The binder covered a patch of loops and short strands in the C-terminal half of a pentapeptide repeat-containing protein from Hyphomicrobiales. This surface was largely aromatic and aliphatic, with a few acidic side chains. The binder was an antibody Fv. All structures were modelled, and every reported effect rests on a computed assessment of the interface, not a measurement.

Target sequence: MAPFFLGNTFLPAFREANLEGADFSHCNVKTSDFSRANLALATFFGSAIDAAVFDGADLTGTIFEGASAFGYVFGKGELPPR

Starting design: VH: QVQLQESGPGLVKPSETLSLTCTVSGGSAKRTYYLWGWIRQPPGKGLEWIGSISKSGSPNYNPSLKSRVTISVDTSKNQFSLKMNSMTAADTAVYYCARIEVIFPRGLRKPGLRFIDYWGQGTLVTVSS VL: QSALTQPPSVSGAPGQRVAISCTGSSADIGGTEAIHWYQQLPRTAPKLLIYGGNKLASGVPDRFSGSQSGTSASLVITGLQPEDEADYFCQSVDDSNNVLVFGTGTKVTVL

Here is the predicted structure of the unmutated complex.
Amino acid sequence: MAPFFLGNTFLPAFREANLEGADFSHCNVKTSDFSRANLALATFFGSAIDAAVFDGADLTGTIFEGASAFGYVFGKGELPPR
Amino acid sequence: QVQLQESGPGLVKPSETLSLTCTVSGGSAKRTYYLWGWIRQPPGKGLEWIGSISKSGSPNYNPSLKSRVTISVDTSKNQFSLKMNSMTAADTAVYYCARIEVIFPRGLRKPGLRFIDYWGQGTLVTVSS
Amino acid sequence: QSALTQPPSVSGAPGQRVAISCTGSSADIGGTEAIHWYQQLPRTAPKLLIYGGNKLASGVPDRFSGSQSGTSASLVITGLQPEDEADYFCQSVDDSNNVLVFGTGTKVTVL
């Protein structure tokens, strides 16, 4: 079963997943594990990313504008720490 | 080096709106996380946080002032601004703009550190009829 | 409403050691955020002195040091100099409201 994210607060682990172009806009992905995932061209616009993990992930062209972590809101072109 | 300079009127009448602009100059060549903030200090008193705005235009305000404060950013001019409505004599203070550095030493697992790495020179705003 | 409490004043002779405490409410400040320190010389804007509890800002002499344990922090000045006469403010973040909170301030007087 392919994992789907539709704005729910419960999120699976996405380690090493192919999520190219995935749309996580306005979603709660707090604590989600995206380690080594392909997130190229994905979007996290307006999402909540507190405690999410992006270690080793491909963030080429990935959008984090409007994403938030602990009150910090990412701007255009900014990427989270990896 | 980064420099911040406040500009705006030094005298405001009671009940009127304070409007200040901070102009940012100098290099920020590295990828780091910044917020742009306003602080005030009544003469001879301590420092009070007013609020900040992110590069994306997302503001965050001191709850005690939130009802009368608006902070905005104009990235094309390297400026951010403060408007504060309904000024009273209690609002007489030196107003500082500031750059806040945000550091995530443990990635997104923990809240980041937030501290002011550069302050403006300050501008005295007096509220008097 | 969060507050960081500092002694109103401390004093010392040139060459002496002075320490400034900064104490916050555990409910508002939390033990996870570092305390930062600013120096405000007379009639000037504050400047960053210490961040992350113990890291010196660029250009700050190593006679300044800081430490933090829980909701309490300390700024220490060794070898006190006349130019250290200033107001000192600690600062943390109120995580509940995502706002900066300043300490009440300490005036250091060099005798």

Numbering is sequential along each chain. Binder residues and replacements carry VH or VL, and all other residues are the target's. At the start, VH Y33 lay against Y72, F74 and P81, while CDR-H3 reached from F70 and Y72 across to I49, F54 and D55.

The first variant, VH R31I with VH G107S, was predicted to be a roughly neutral change. VH position 31 made no lasting contact in either form, and VH position 107 merely traded a glancing touch on P81 for one on V53. Nearby CDR-H3 residues picked up contacts with A51, F70 and R82 without evident benefit, so the start remained the working design.

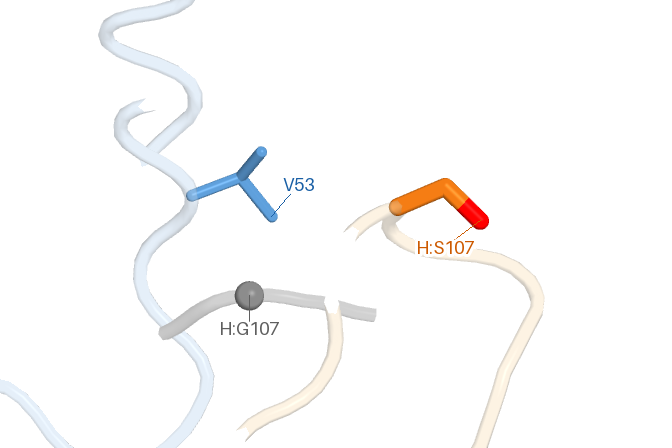
VH G107S near target V53, with the old binder laid onto the new pose, the old side chain in gray, the new in orange and target residues in blue. Each close-up shows one of several predicted models, with close polar atoms joined by dashes; the text counts only contacts that most of the models share.

The sequence containing VH S54T and VL N98H was predicted to bind far more tightly. In CDR-H2, serine had only grazed V73, whereas threonine, with its extra methyl, packed against Y72 and V73. In CDR-L3, asparagine had rested on G71. Histidine kept that contact, added packing on F70 and hydrogen-bonded to the F70 backbone, as suits a ring with polar nitrogens. Neither replacement could be credited alone, and both entered the working design.

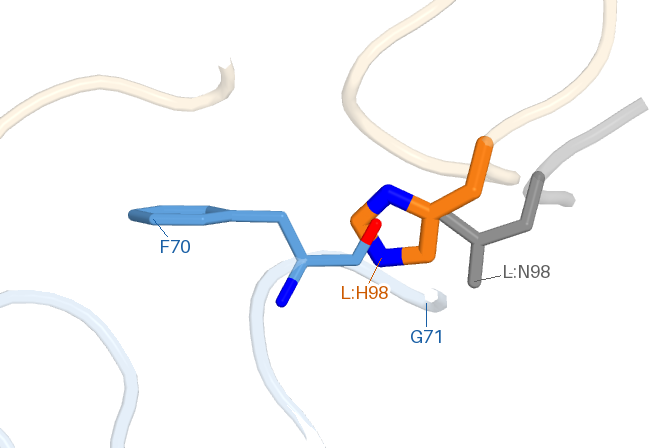
VL N98H beside target F70 and G71.

The binder bearing VH K110I was expected to engage the target about as tightly as the working design. The lysine's light contact with F70 vanished and the pose shifted. VH F104 gained A69, Y72 and F74, while VH Y33 lost F74 and VH L108 lost I49 and its backbone hydrogen bond to A51. These changes may have cancelled, and the replacement was set aside.

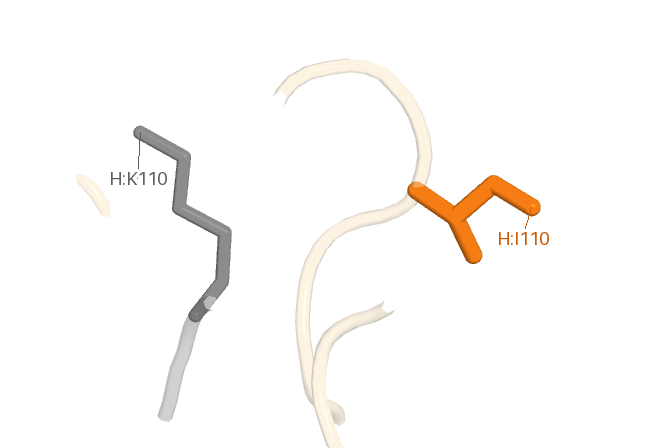
VH K110I, with the old binder laid onto the new pose and no target residue close enough to show.

With VH G112P, the binder outperformed the working design in the prediction. Glycine had made no steady contact, but the proline ring settled against F70. Proline pairs well with aromatic faces and may also have stiffened CDR-H3. Elsewhere, contacts with Y72 and P80 were gained and others with A69 and V53 were lost. The replacement was carried forward.

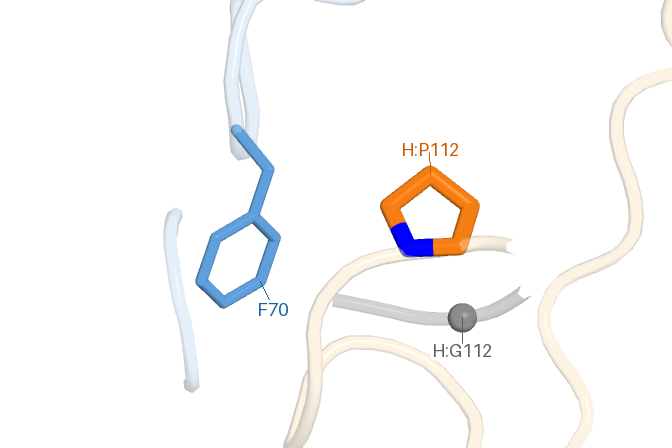
VH G112P next to target F70.

VH T54S with VH R109E left the modelled binder about as sticky as before. The threonine had by now only skimmed Y72 and V73, and serine still skimmed V73. Glutamate gave up the arginine's salt bridge to D55 and lightly touched A51 and F70, while VH L108 gained packing on A51. Neither the methyl nor the salt bridge therefore seemed essential. The working design stood.

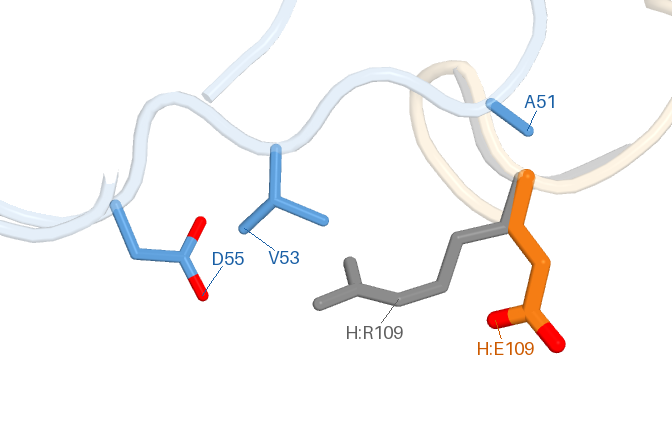
VH R109E with target A51, V53 and D55.

Grafting VH Y33F and VH Y34V onto the working design left its predicted grip essentially unchanged. At VH position 33, phenylalanine kept the packing on Y72, F74, E78 and P81 but, lacking a hydroxyl, lost the hydrogen bond to the L79 backbone. VH position 34 just brushed Y72 either way. The ring appeared to matter more than the hydroxyl, and the pair was not kept.

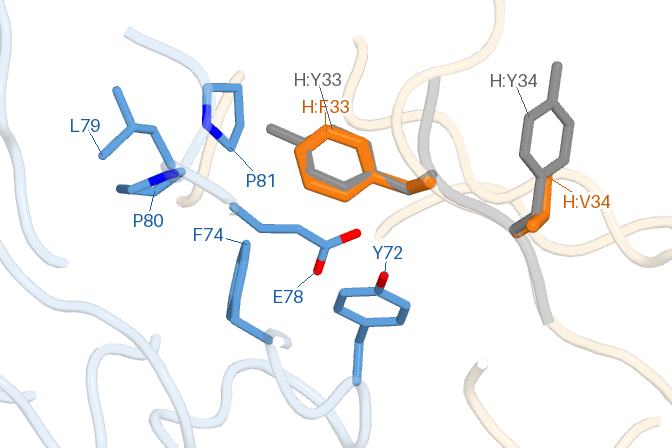
VH Y33F and VH Y34V with target Y72, F74, E78, L79, P80 and P81.

VH F115Y was probably neutral, going by the model, and was not adopted. Neither ring held a contact with the target at this CDR-H3 position, so the added hydroxyl had no apparent partner there.

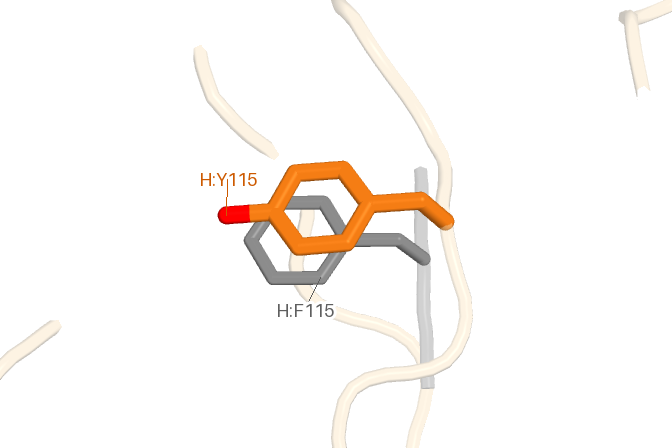
VH F115Y, with no target residue near enough to draw.

The sequence containing VH S58G and VH L108I bound with much the same computed tightness. Isoleucine preserved the leucine's packing on I49, F54, P80 and P81 and its backbone bond to A51, and added A69. This hydrophobic site seemed to accept either branched side chain. Glycine gave up the serine's packing on V73, perhaps offset by new hydrogen bonds from VH T54 and VH N60 to the backbones of V73 and G71. Neither replacement was retained.

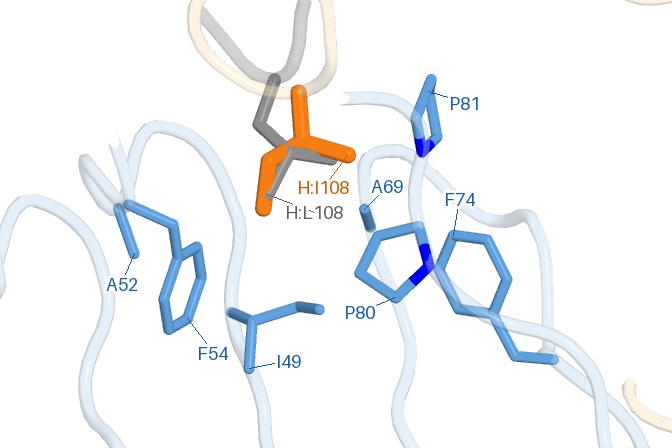
VH L108I among target I49, A52, F54, A69, F74, P80 and P81.

The binder bearing VH S56F and VH P112K was predicted to engage the target far less tightly than the working design. The serine had sat at the edge of F74 and G75, and the proline on F70. The variant could not be placed reliably on the target, so its contacts offered no explanation. Crowding by phenylalanine and loss of the proline were both plausible causes, and the pair was dropped.

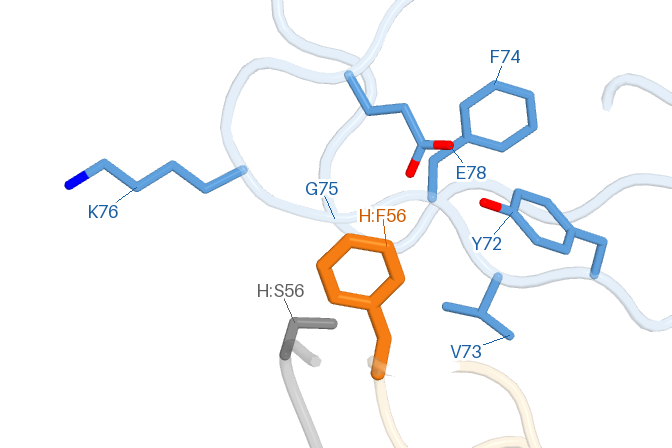
VH S56F with target Y72, V73, F74, G75, K76 and E78.

With VH T32D, predicted performance matched the working design, which stayed in place. Threonine had no stable contact, and aspartate only just reached E78, probably too marginally for the like charges to matter.

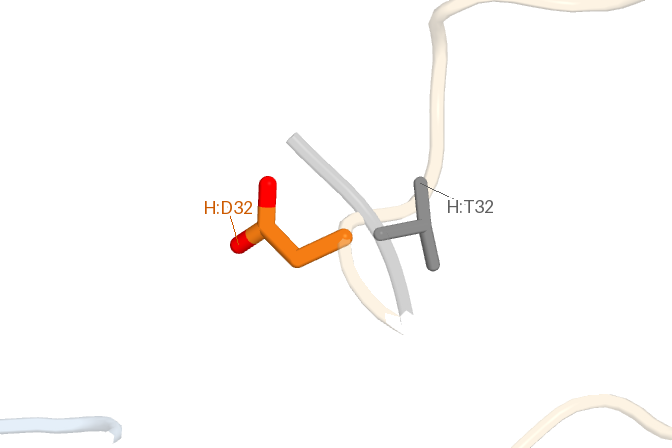
VH T32D, with no target residue within drawing range.

VH Y34F made the modelled binder neither more nor less sticky and was left out. Both rings only grazed Y72, so the hydroxyl apparently contributed little.

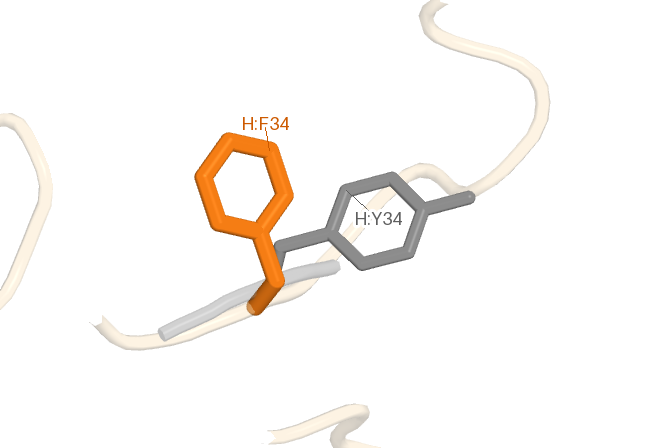
VH Y34F, with no target residue close enough to appear.

Introducing VH Y33E loosened the predicted grip. Tyrosine had packed against Y72, F74, E78 and P81 and bonded to the L79 backbone. Glutamate lost these contacts and put a negative charge close to E78. Since phenylalanine had been tolerated, the missing ring and charge repulsion were likelier causes than the missing hydrogen bond. VH Y33 stayed.

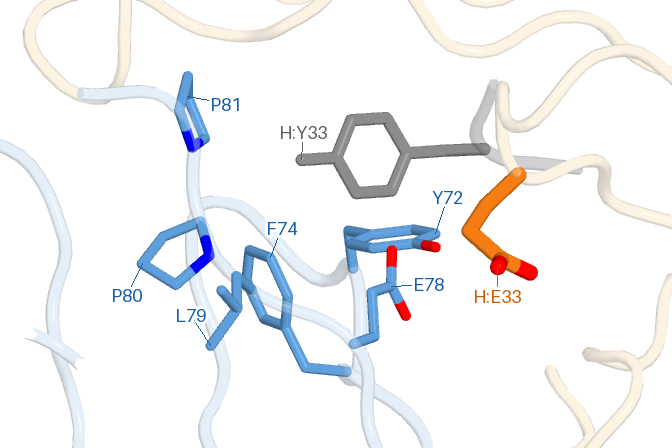
VH Y33E with target Y72, F74, E78, L79, P80 and P81.

VH Y34V with VH K110I probably gave a better binder, according to the model. The two positions only skimmed Y72 and F70, respectively, before and after, and the one new contact was VH R109 against V53. The contacts did little to explain the gain, and each replacement had appeared earlier in a neutral variant. Both joined the working design.

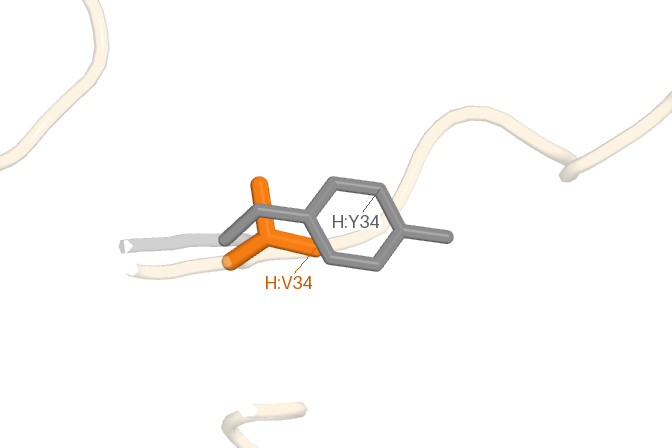
VH Y34V, with no target residue near enough to show.

The sequence containing VH G107S and VH L108P was predicted to bind more loosely. Proline rested on A51 and V53, abandoning the leucine's contacts with I49, F54, P80 and P81. The backbone bond to A51 also went, consistent with proline's lack of an amide hydrogen. Serine lost the glycine's faint touch on P81, and VH R109 let go of V53 and D55. The pair was discarded.

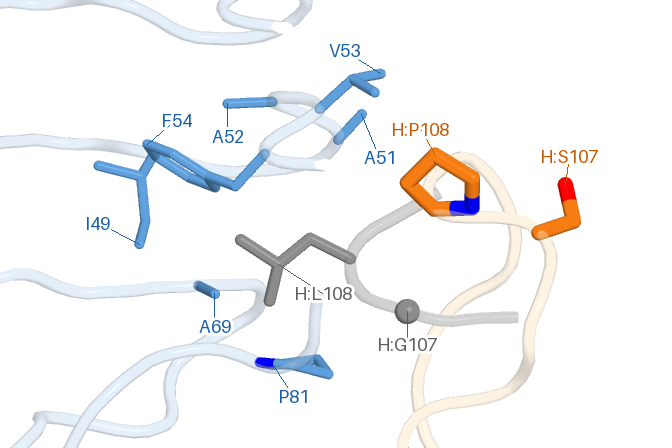
VH L108P and VH G107S with target I49, A51, A52, V53, F54, A69 and P81.

The binder bearing VH L108P and VH P111R was expected to engage the target less tightly than the working design, which was retained. Arginine still packed on F70, as VH P111 had, but the proline replacing VH L108 made no lasting contact. Two weaker variants now shared VH L108P, making it the likely cause, although it was never tested alone.

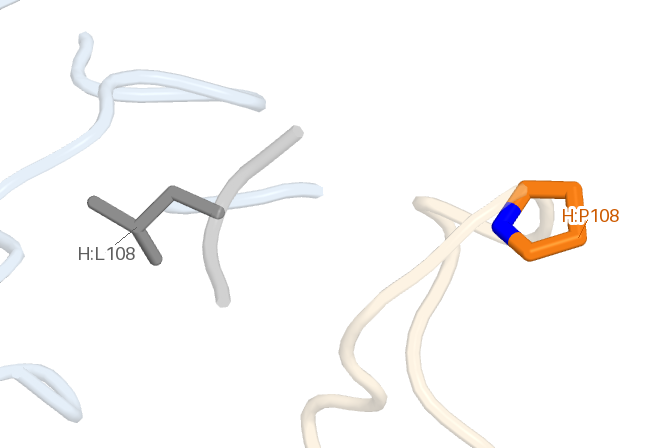
VH L108P, with the old binder laid onto the new pose and no target residue close enough to draw.

With VH S58D and VH R114Y, the binder underperformed the working design in the prediction. Aspartate packed on V73 as serine had. Tyrosine kept the arginine's hydrogen bond to the F70 backbone and added packing and a backbone bond at Y72. VH S56 gained a bond to the K76 backbone, while VH R109 lost V53. The contacts did not account for the decline, though a charge against hydrophobic V73 may have been costly. Neither replacement was kept.

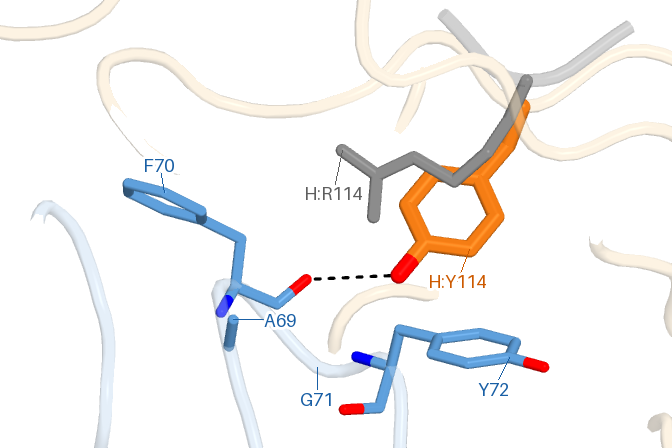
VH R114Y with target A69, F70, G71 and Y72.

The best design carried VH Y34V, VH S54T, VH K110I, VH G112P and VL N98H. It was predicted to bind far better than the start, with a confidently modelled interface.

Final design: VH: QVQLQESGPGLVKPSETLSLTCTVSGGSAKRTYVLWGWIRQPPGKGLEWIGSITKSGSPNYNPSLKSRVTISVDTSKNQFSLKMNSMTAADTAVYYCARIEVIFPRGLRIPPLRFIDYWGQGTLVTVSS VL: QSALTQPPSVSGAPGQRVAISCTGSSADIGGTEAIHWYQQLPRTAPKLLIYGGNKLASGVPDRFSGSQSGTSASLVITGLQPEDEADYFCQSVDDSNHVLVFGTGTKVTVL

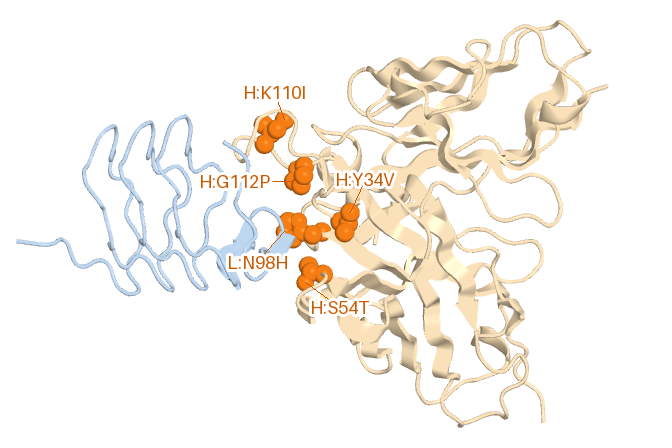
The whole final complex, with the target in pale blue, the binder in pale orange and side chains that differ from the start as orange spheres.

The predictions favored rings around F70: proline at VH 112, beside VH P111, and histidine at VL 98, which joined VH R114 in bonding to the F70 backbone. They favored an aromatic residue at VH 33 against Y72 and F74, with VH L35, VH V102 and VH F104 also covering Y72. At VH 108, leucine or isoleucine suited the I49, F54, P80 and P81 patch and preserved the backbone bond to A51. Small, uncharged residues were tolerated near V73, the D55 salt bridge appeared dispensable, and VH Y34V with VH K110I helped as a pair. The predictions argued against an acid at VH 33 and proline at VH 108, and against two combinations whose effects were not separated: VH S56F with VH P112K, and VH S58D with VH R114Y.